# Mutating an antibody Fv against ribosomal protein uL13

The starting design is an antibody Fv that sits on a mostly helical patch of large ribosomal subunit protein uL13 from Bdellovibrio bacteriovorus. All structures and outcomes here are computed predictions, untested by experiment.

Target: MKTFNAKAEEVERKWWIVDAAGQKVGRVATHVATILRGKNKAIYTPNVDTGDFVVVINTDKMELSGTKWQDKKYYSHTRFFGSLKEMTAAQAKEKDSTFIIHEAVRGMLPTNKLSRHVIMKMKAYTGAEHPHAAQKPALFTLPSKK

Starting design: VH: QVQLQESGPGLVKPSETLSLTCTVSGFSIKDNYWHWVRQAPGKGLEWLGVINGDGEAEYNTPFTSRLTISVDTSKNQFSLKLSSVTAADTAVYYCAREDRSYLDHWGQGTLVTVSS VL: EIVLTQSPDFQSVTPKEKVTITCRASQSVIRYLHWYQQKPDQSPKLLIKHATELESGIPSRFSGSGSGTDFTLTINSLEAEDAATYYCQQSYDWLVTFGQGTKLEIK

Computed backbone of the complex, before any changes:
Amino acid sequence: MKTFNAKAEEVERKWWIVDAAGQKVGRVATHVATILRGKNKAIYTPNVDTGDFVVVINTDKMELSGTKWQDKKYYSHTRFFGSLKEMTAAQAKEKDSTFIIHEAVRGMLPTNKLSRHVIMKMKAYTGAEHPHAAQKPALFTLPSKK
Amino acid sequence: QVQLQESGPGLVKPSETLSLTCTVSGFSIKDNYWHWVRQAPGKGLEWLGVINGDGEAEYNTPFTSRLTISVDTSKNQFSLKLSSVTAADTAVYYCAREDRSYLDHWGQGTLVTVSS
Amino acid sequence: EIVLTQSPDFQSVTPKEKVTITCRASQSVIRYLHWYQQKPDQSPKLLIKHATELESGIPSRFSGSGSGTDFTLTINSLEAEDAATYYCQQSYDWLVTFGQGTKLEIK
């Protein structure tokens, strides 16, 4: 073990906000995972949580095309038509959009002890409102496609 | 098909160490999370801890001082050691595989009785 | 620690009835809530994953619903072999917890 590895209690953590509106799930998830892991930081240490907190907003406005296995599971298992009394596919999608992004990010983290804790730093919300104003999250702008 | 089988002594004396092994067949232990869960007679399920194929373990809070979970990838096994046992540790002990967040395969369980 | 509270603790039921079991989480677990069935002297068996997804091989009379803090397991037409104890489990937090269990008995 190297004597200069970062220690979790010494890491300064920022808060970021990511607006998912109009963005594909995979793109949002990739960037969120990078921030959570701290891979973008000089002090990155694989066995230490060096990452930041991420607030994801407007999850209900993400583009879900290309996530066909999640879409298919989602609708085939919600056999509510007769029992829910009119839940539309759009309404079901809105209620579960935070799960969709949370699951996408979780799937991008490695299978290890650190990742089981790191995922907890992600906070996802439908719509633009969130309860984290006191942390003053900085806007993270997803890079433009070329 | 994935199968899990618990093995170990069914009787342990108070203050001694309870030691169990879970043998996994049909799947590589390197690729998933592996859990220990116990159930006292007539009671509910109690989560003990989890380990991955690299030997990184996490323990339920009451057990952090007494519980060790380990993995032996060459034998495709993971193990539990619970030290300083009392009668309160009498239970059926289950091992289980985690698939992405849920426990989809369980061993048949082994009863361990702590008695003088 | 996320506490899961099931209701009822015990229910005596008649075959063909619709049975509803609830699980309430002390904080949101999104959809990371799973249901298990445990028959006497058997290991738990996964029924429902991620709140609503039926596990392969489980009869379609079982269904799950809910998100956030309030979850429901439903058996639409109870069969005699459904007499068992049912547990909810959350995997949102690294610290895994189970509900206290709901025992269903016939009659």

Binder residues are marked HC (heavy chain) or LC (light chain), and unmarked residues belong to the target. Numbering is sequential along each chain.

The heavy chain meets the Thr111–Asn112 loop and the adjoining helix, where HC Glu58 and HC Glu98 form salt bridges with Lys113 and Arg116. LC Trp94 lies against Arg116 and His117, while LC Ile30, Arg31, Tyr32 and His50 gather around the target's Phe99. Each mutant is compared with the parent sequence, meaning the best design so far.

## HC A57K and HC R100E

The backbone of HC Ala57 hydrogen-bonds to Lys113, while HC Arg100 has no steady partner. Say we engineer in A57K and R100E: gain, loss, or no real change?

A large predicted loss, with no reliable pose. A lysine beside Lys113 may be repelled, though either mutation could be responsible.

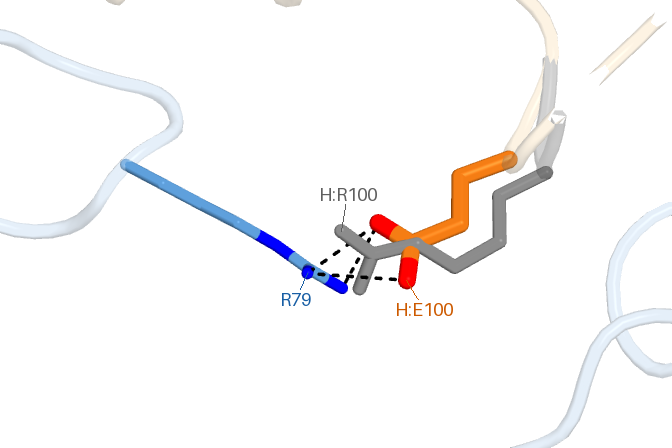
HC R100E with Arg79, the parent overlaid on the mutant's pose; the old side chain is gray, the new one orange and the target blue. In every panel, a dashed line is a polar contact in that particular model; some don't hold up in repeat predictions, and the text doesn't count them.

## LC Y92F

LC Tyr92 rests on His102 and Met120. If Y92F is the only change, does binding stay the same?

No, it is predicted to decrease, and the pose becomes uncertain. The hydroxyl seems to help in this parent sequence, but the contacts do not show why.

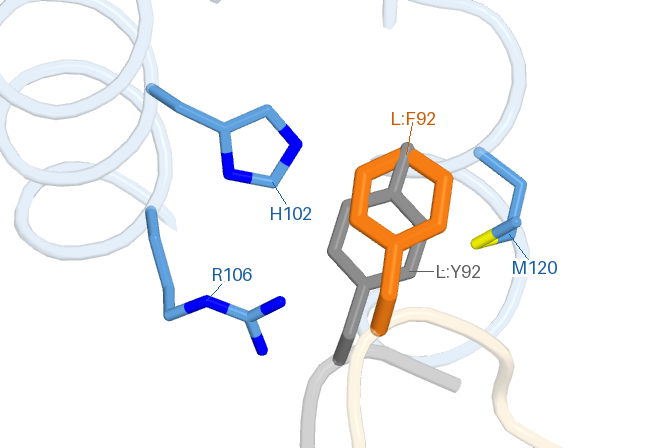
LC Y92F with His102, Arg106 and Met120.

## HC E58N, HC R100E and LC V96Y

HC Glu58 pairs with Lys113 and hydrogen-bonds to His117, HC Arg100 holds no lasting contact, and LC Val96 grazes Arg116. Do E58N, R100E and V96Y make a better binder?

No, a far worse one by prediction, with no dependable placement. Shorter, neutral asparagine cannot replace the glutamate's reach or charge, which may be part of the cost.

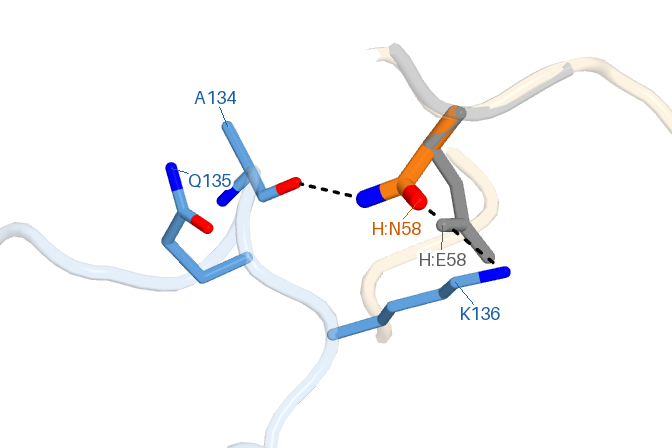
HC E58N with Ala134, Gln135 and Lys136, the parent overlaid on the mutant's pose.

## HC E58Q and LC R31F

HC Glu58 engages Lys113 and His117, while LC Arg31 forms a salt bridge with Asp96 and leans on Phe99. May I ask whether E58Q with R31F is bad news?

Yes, very bad news for predicted binding, and no convincing pose emerges. Removing complementary charges from both chains at once is a plausible cause.

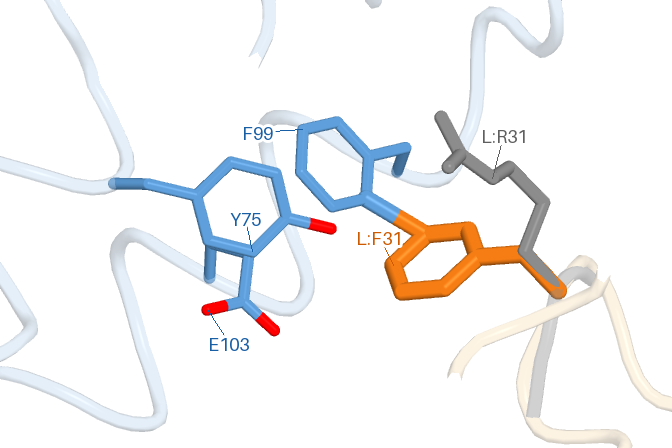
LC R31F with Tyr75, Phe99 and Glu103, the parent overlaid on the mutant's pose.

## HC V50E, LC S91G and LC D93L

HC Val50 has no steady contact, LC Ser91 brushes Arg106, and LC Asp93 just reaches Met120. Is binding lower or higher after V50E, S91G and D93L?

Lower, as modelled, with the pose in doubt. Such faint contacts explain little; these residues may instead support loop shape.

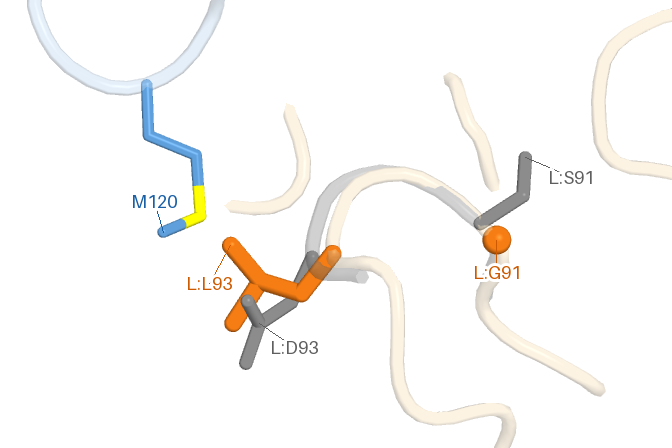
LC D93L and LC S91G with Met120.

## HC Y33R and LC T52S

HC Tyr33 lies against Thr111 and Arg116 and hydrogen-bonds to the Asn112 backbone. LC Thr52 makes no lasting contact. Will the target be bound less tightly after Y33R and T52S?

Yes, far less tightly in the prediction, which finds no reliable pose. An arginine here may be hard to accommodate beside Arg116.

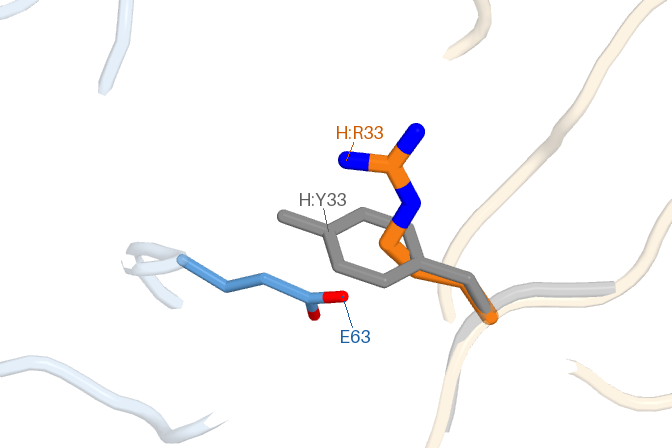
HC Y33R with Glu63, the parent overlaid on the mutant's pose.

## HC Y33R, LC T52S and LC D93S

Say we repeat that pair and add LC D93S, replacing the aspartate that grazes Met120. Gain, loss, or no real change?

Again a large computed loss and an unresolved pose. The added serine brings no rescue.

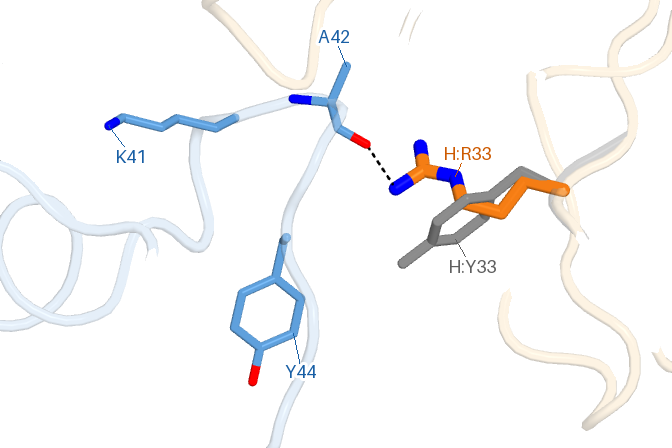
HC Y33R with Lys41, Ala42 and Tyr44, the parent overlaid on the mutant's pose.

## LC T52S and LC D93S

LC Thr52 and LC Asp93 have little contact with the target. If T52S and D93S are the only differences, does binding remain the same?

No, it is expected to decrease, and the placement stays doubtful. The contacts offer no explanation, but the smaller loss suggests that HC Y33R adds harm of its own in the previous mutant.

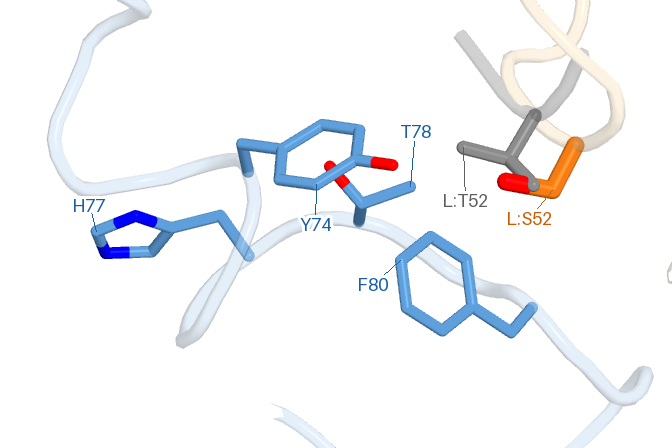
LC T52S with Tyr74, His77, Thr78 and Phe80.

## HC R100K

HC Arg100 has no regular partner on the target. Does R100K make a better binder?

No, predicted binding is about the same, and the mutation is not kept. The lysine brushes Arg106, while LC Arg31 and LC Thr52 gain hydrogen bonds to His77. Exchanging one positive side chain for another apparently matters little here, and extra contacts need not mean a gain.

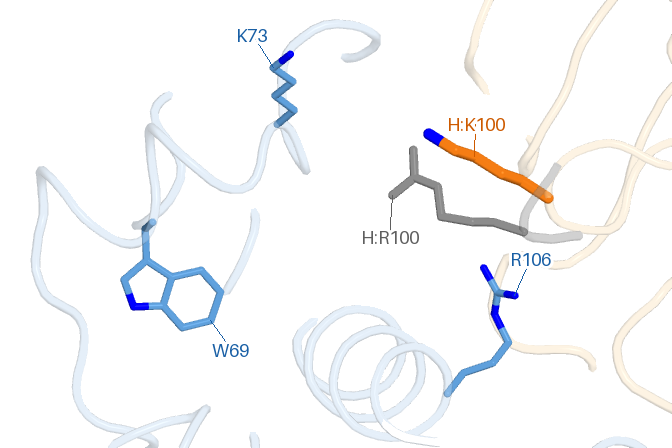
HC R100K with Trp69, Lys73 and Arg106.

## HC E56D, LC Y32L and LC H50Y

HC Glu56 hydrogen-bonds to the Lys113 backbone, and LC His50 touches Phe99. LC Tyr32 nestles among Phe99, His102 and Arg106, hydrogen-bonding to His102 and Glu103. Would you say E56D, Y32L and H50Y are bad news?

Yes, modelled binding falls sharply, leaving no trustworthy pose. Leucine lacks the tyrosine's ring and hydroxyl, a likely cost, though the other mutations may contribute.

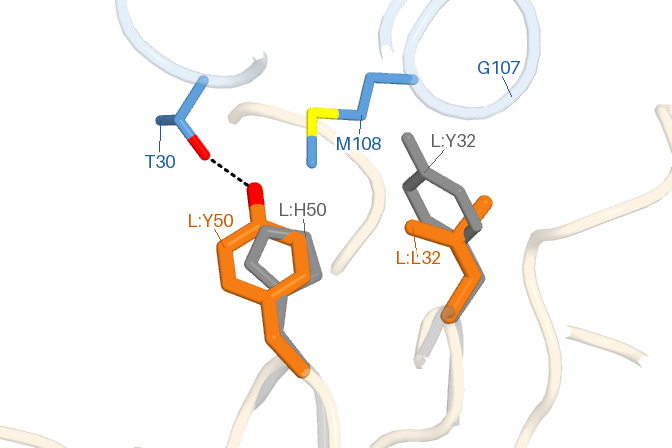
LC Y32L and LC H50Y with Thr30, Gly107 and Met108, the parent overlaid on the mutant's pose.

## HC E98W, LC H50I and LC E53H

HC Glu98 pairs with Arg116, LC His50 meets Phe99, and LC Glu53 rests on His77. Is binding lower or higher after E98W, H50I and E53H?

Much lower by prediction, with no clear placement. Trading a salt bridge for a bulky tryptophan is one suspect, but this mutant cannot isolate it.

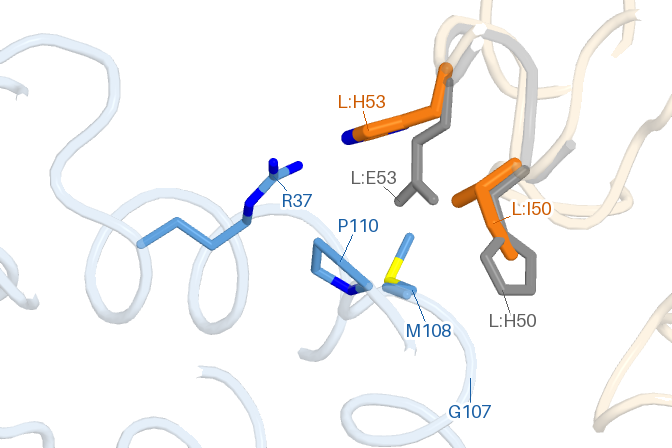
LC E53H and LC H50I with Arg37, Met108 and Pro110, the parent overlaid on the mutant's pose.

## LC Y32F

LC Tyr32 offers its ring to Phe99, His102 and Arg106, and hydrogen bonds to His102 and Glu103. Will the target be bound less tightly after Y32F?

Yes, far less tightly as computed, and the pose is unreliable. Only the hydroxyl is removed, so its hydrogen bonding, perhaps especially to the charged Glu103, appears central.

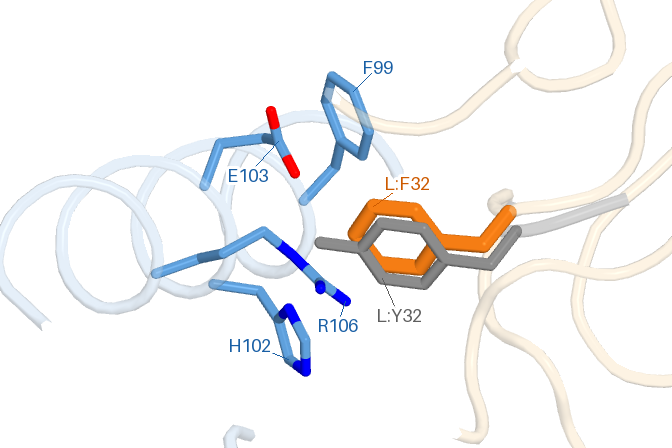
LC Y32F with Phe99, His102, Glu103 and Arg106.

## HC Y33P, LC T52S and LC E53T

HC Tyr33 contacts Thr111, Asn112 and Arg116, LC Thr52 has no steady partner, and LC Glu53 touches His77. Say we introduce Y33P, T52S and E53T: gain, loss, or no real change?

A large predicted loss, without a settled pose. Proline gives up the aromatic ring and its hydrogen bond, which may be costly in this setting, though the light-chain mutations could share the blame.

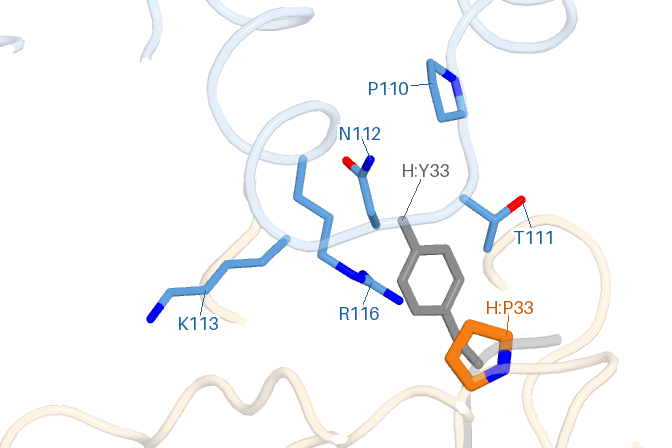
HC Y33P with Thr111, Asn112 and Arg116.

## LC Y92L

LC Tyr92 sits against His102 and Met120. If Y92L is the sole difference, does binding remain the same?

No, modelled binding decreases, and the pose is uncertain. As with phenylalanine, hydrophobic character alone seems not to replace tyrosine in this parent sequence.

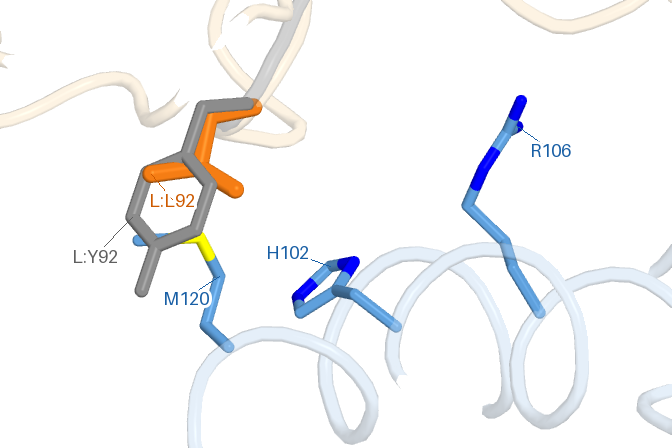
LC Y92L with His102, Arg106 and Met120.

## HC N52Y

HC Asn52 only skims Thr111, Asn112 and Lys113. Does N52Y make a better binder?

Yes, it is predicted to, and this mutant becomes the parent sequence. The tyrosine settles against Asn112, and LC Glu53 gains a hydrogen bond to His77. Meanwhile Lys113 loses its hydrogen bond to HC Ala57 and its salt bridge with HC Glu58. The larger ring probably fills space along the target loop well enough to outweigh those losses.

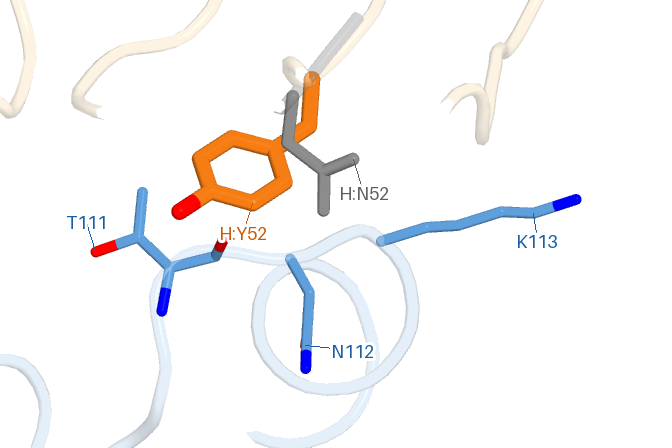
HC N52Y with Thr111, Asn112 and Lys113.

## HC D99Y and LC T52S

Neither HC Asp99 nor LC Thr52 touches the target consistently. May I ask whether D99Y with T52S is bad news?

No, it is good news for predicted binding, and both join the parent sequence. Neither new residue makes a steady contact, while LC Glu53 lets go of His77 and LC Asp93 no longer rests on Met120. The contacts do not explain the gain, and neither mutation can be credited alone.

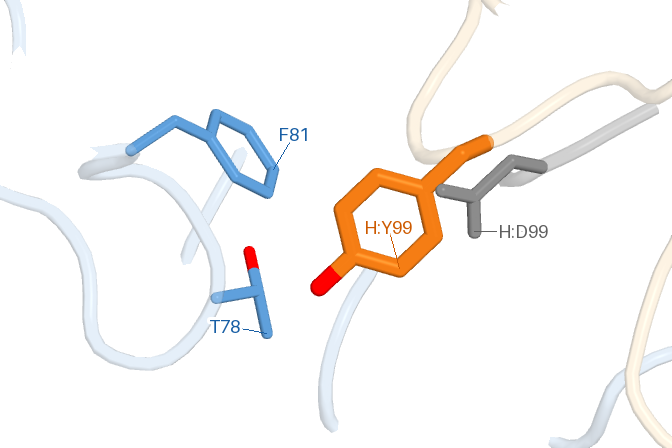
HC D99Y with Thr78 and Phe81.

## HC Y33P, HC S101R and LC Y92F

HC Tyr33 now lies against Thr111, Asn112 and Arg116, still hydrogen-bonding to the Asn112 backbone. HC Ser101 has no stable contact, and LC Tyr92 covers His102 and Met120. Is binding lower or higher after Y33P, S101R and Y92F?

Higher, as computed, and all three are kept. The pose shifts: HC Pro33 touches Thr111, LC Phe92 retains His102 and Met120, and HC Arg101 lies along Arg106 and Arg116 despite their like charges. HC Glu56 loses a salt bridge with Lys113, and LC Tyr32 its hydrogen bond to His102.

Arginines can stack their flat ends, so the new packing may offset the repulsion. HC Tyr52 may also cover the loop in place of HC Tyr33. Neither idea is tested separately, but Y33P and Y92F both occur in earlier losing mutants, which suggests that context matters.

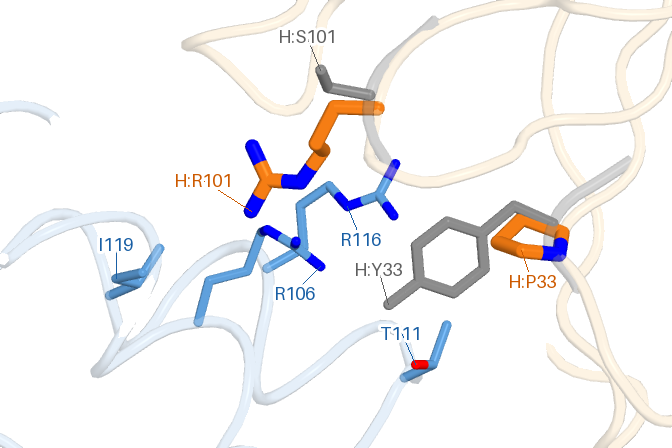
HC Y33P and HC S101R with Arg106, Thr111, Arg116 and Ile119, the parent overlaid on the mutant's pose.

## The resulting design

This last mutant is the best overall, predicted to bind far better than the starting design. It carries HC Y33P, N52Y, D99Y and S101R, with LC T52S and Y92F.

Final design: VH: QVQLQESGPGLVKPSETLSLTCTVSGFSIKDNPWHWVRQAPGKGLEWLGVIYGDGEAEYNTPFTSRLTISVDTSKNQFSLKLSSVTAADTAVYYCAREYRRYLDHWGQGTLVTVSS VL: EIVLTQSPDFQSVTPKEKVTITCRASQSVIRYLHWYQQKPDQSPKLLIKHASELESGIPSRFSGSGSGTDFTLTINSLEAEDAATYYCQQSFDWLVTFGQGTKLEIK

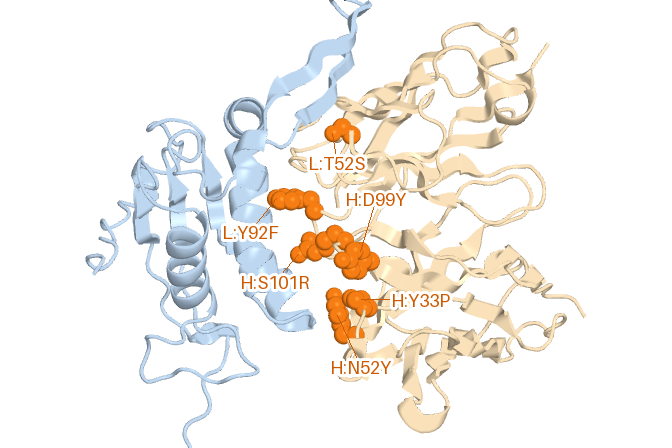
The whole final complex, with the target pale blue, the binder pale orange and the side chains changed from the start as orange spheres.

## What this target wants from a binder

On the light chain, the predictions most clearly favor LC Tyr32, with its ring against Phe99 and His102 and its hydroxyl available to Glu103. LC Ile30 and LC His50 add packing around Phe99, and positive LC Arg31 pairs with Asp96. Aromatic rings at LC 92 and LC 94 cover His102, Met120, Arg116 and His117.

On the heavy chain, they favor tyrosine at HC 52, which ends up against Asn112, Lys113 and Arg116. Glutamates at HC 56, 58 and 98 face this basic stretch, though none is tested alone. In the final pose, HC Pro33 meets Thr111, HC Arg100 forms a salt bridge with Glu103, and HC Arg101 lies against two target arginines.

The predictions argue against removing the LC Tyr32 hydroxyl, and against combinations that put arginine at HC 33, put glutamate at HC 100, or strip the charges from HC Glu58, HC Glu98 or LC Arg31. HC Pro33 and LC Phe92 are favored only within the final combination, so neither should be assumed to help on its own.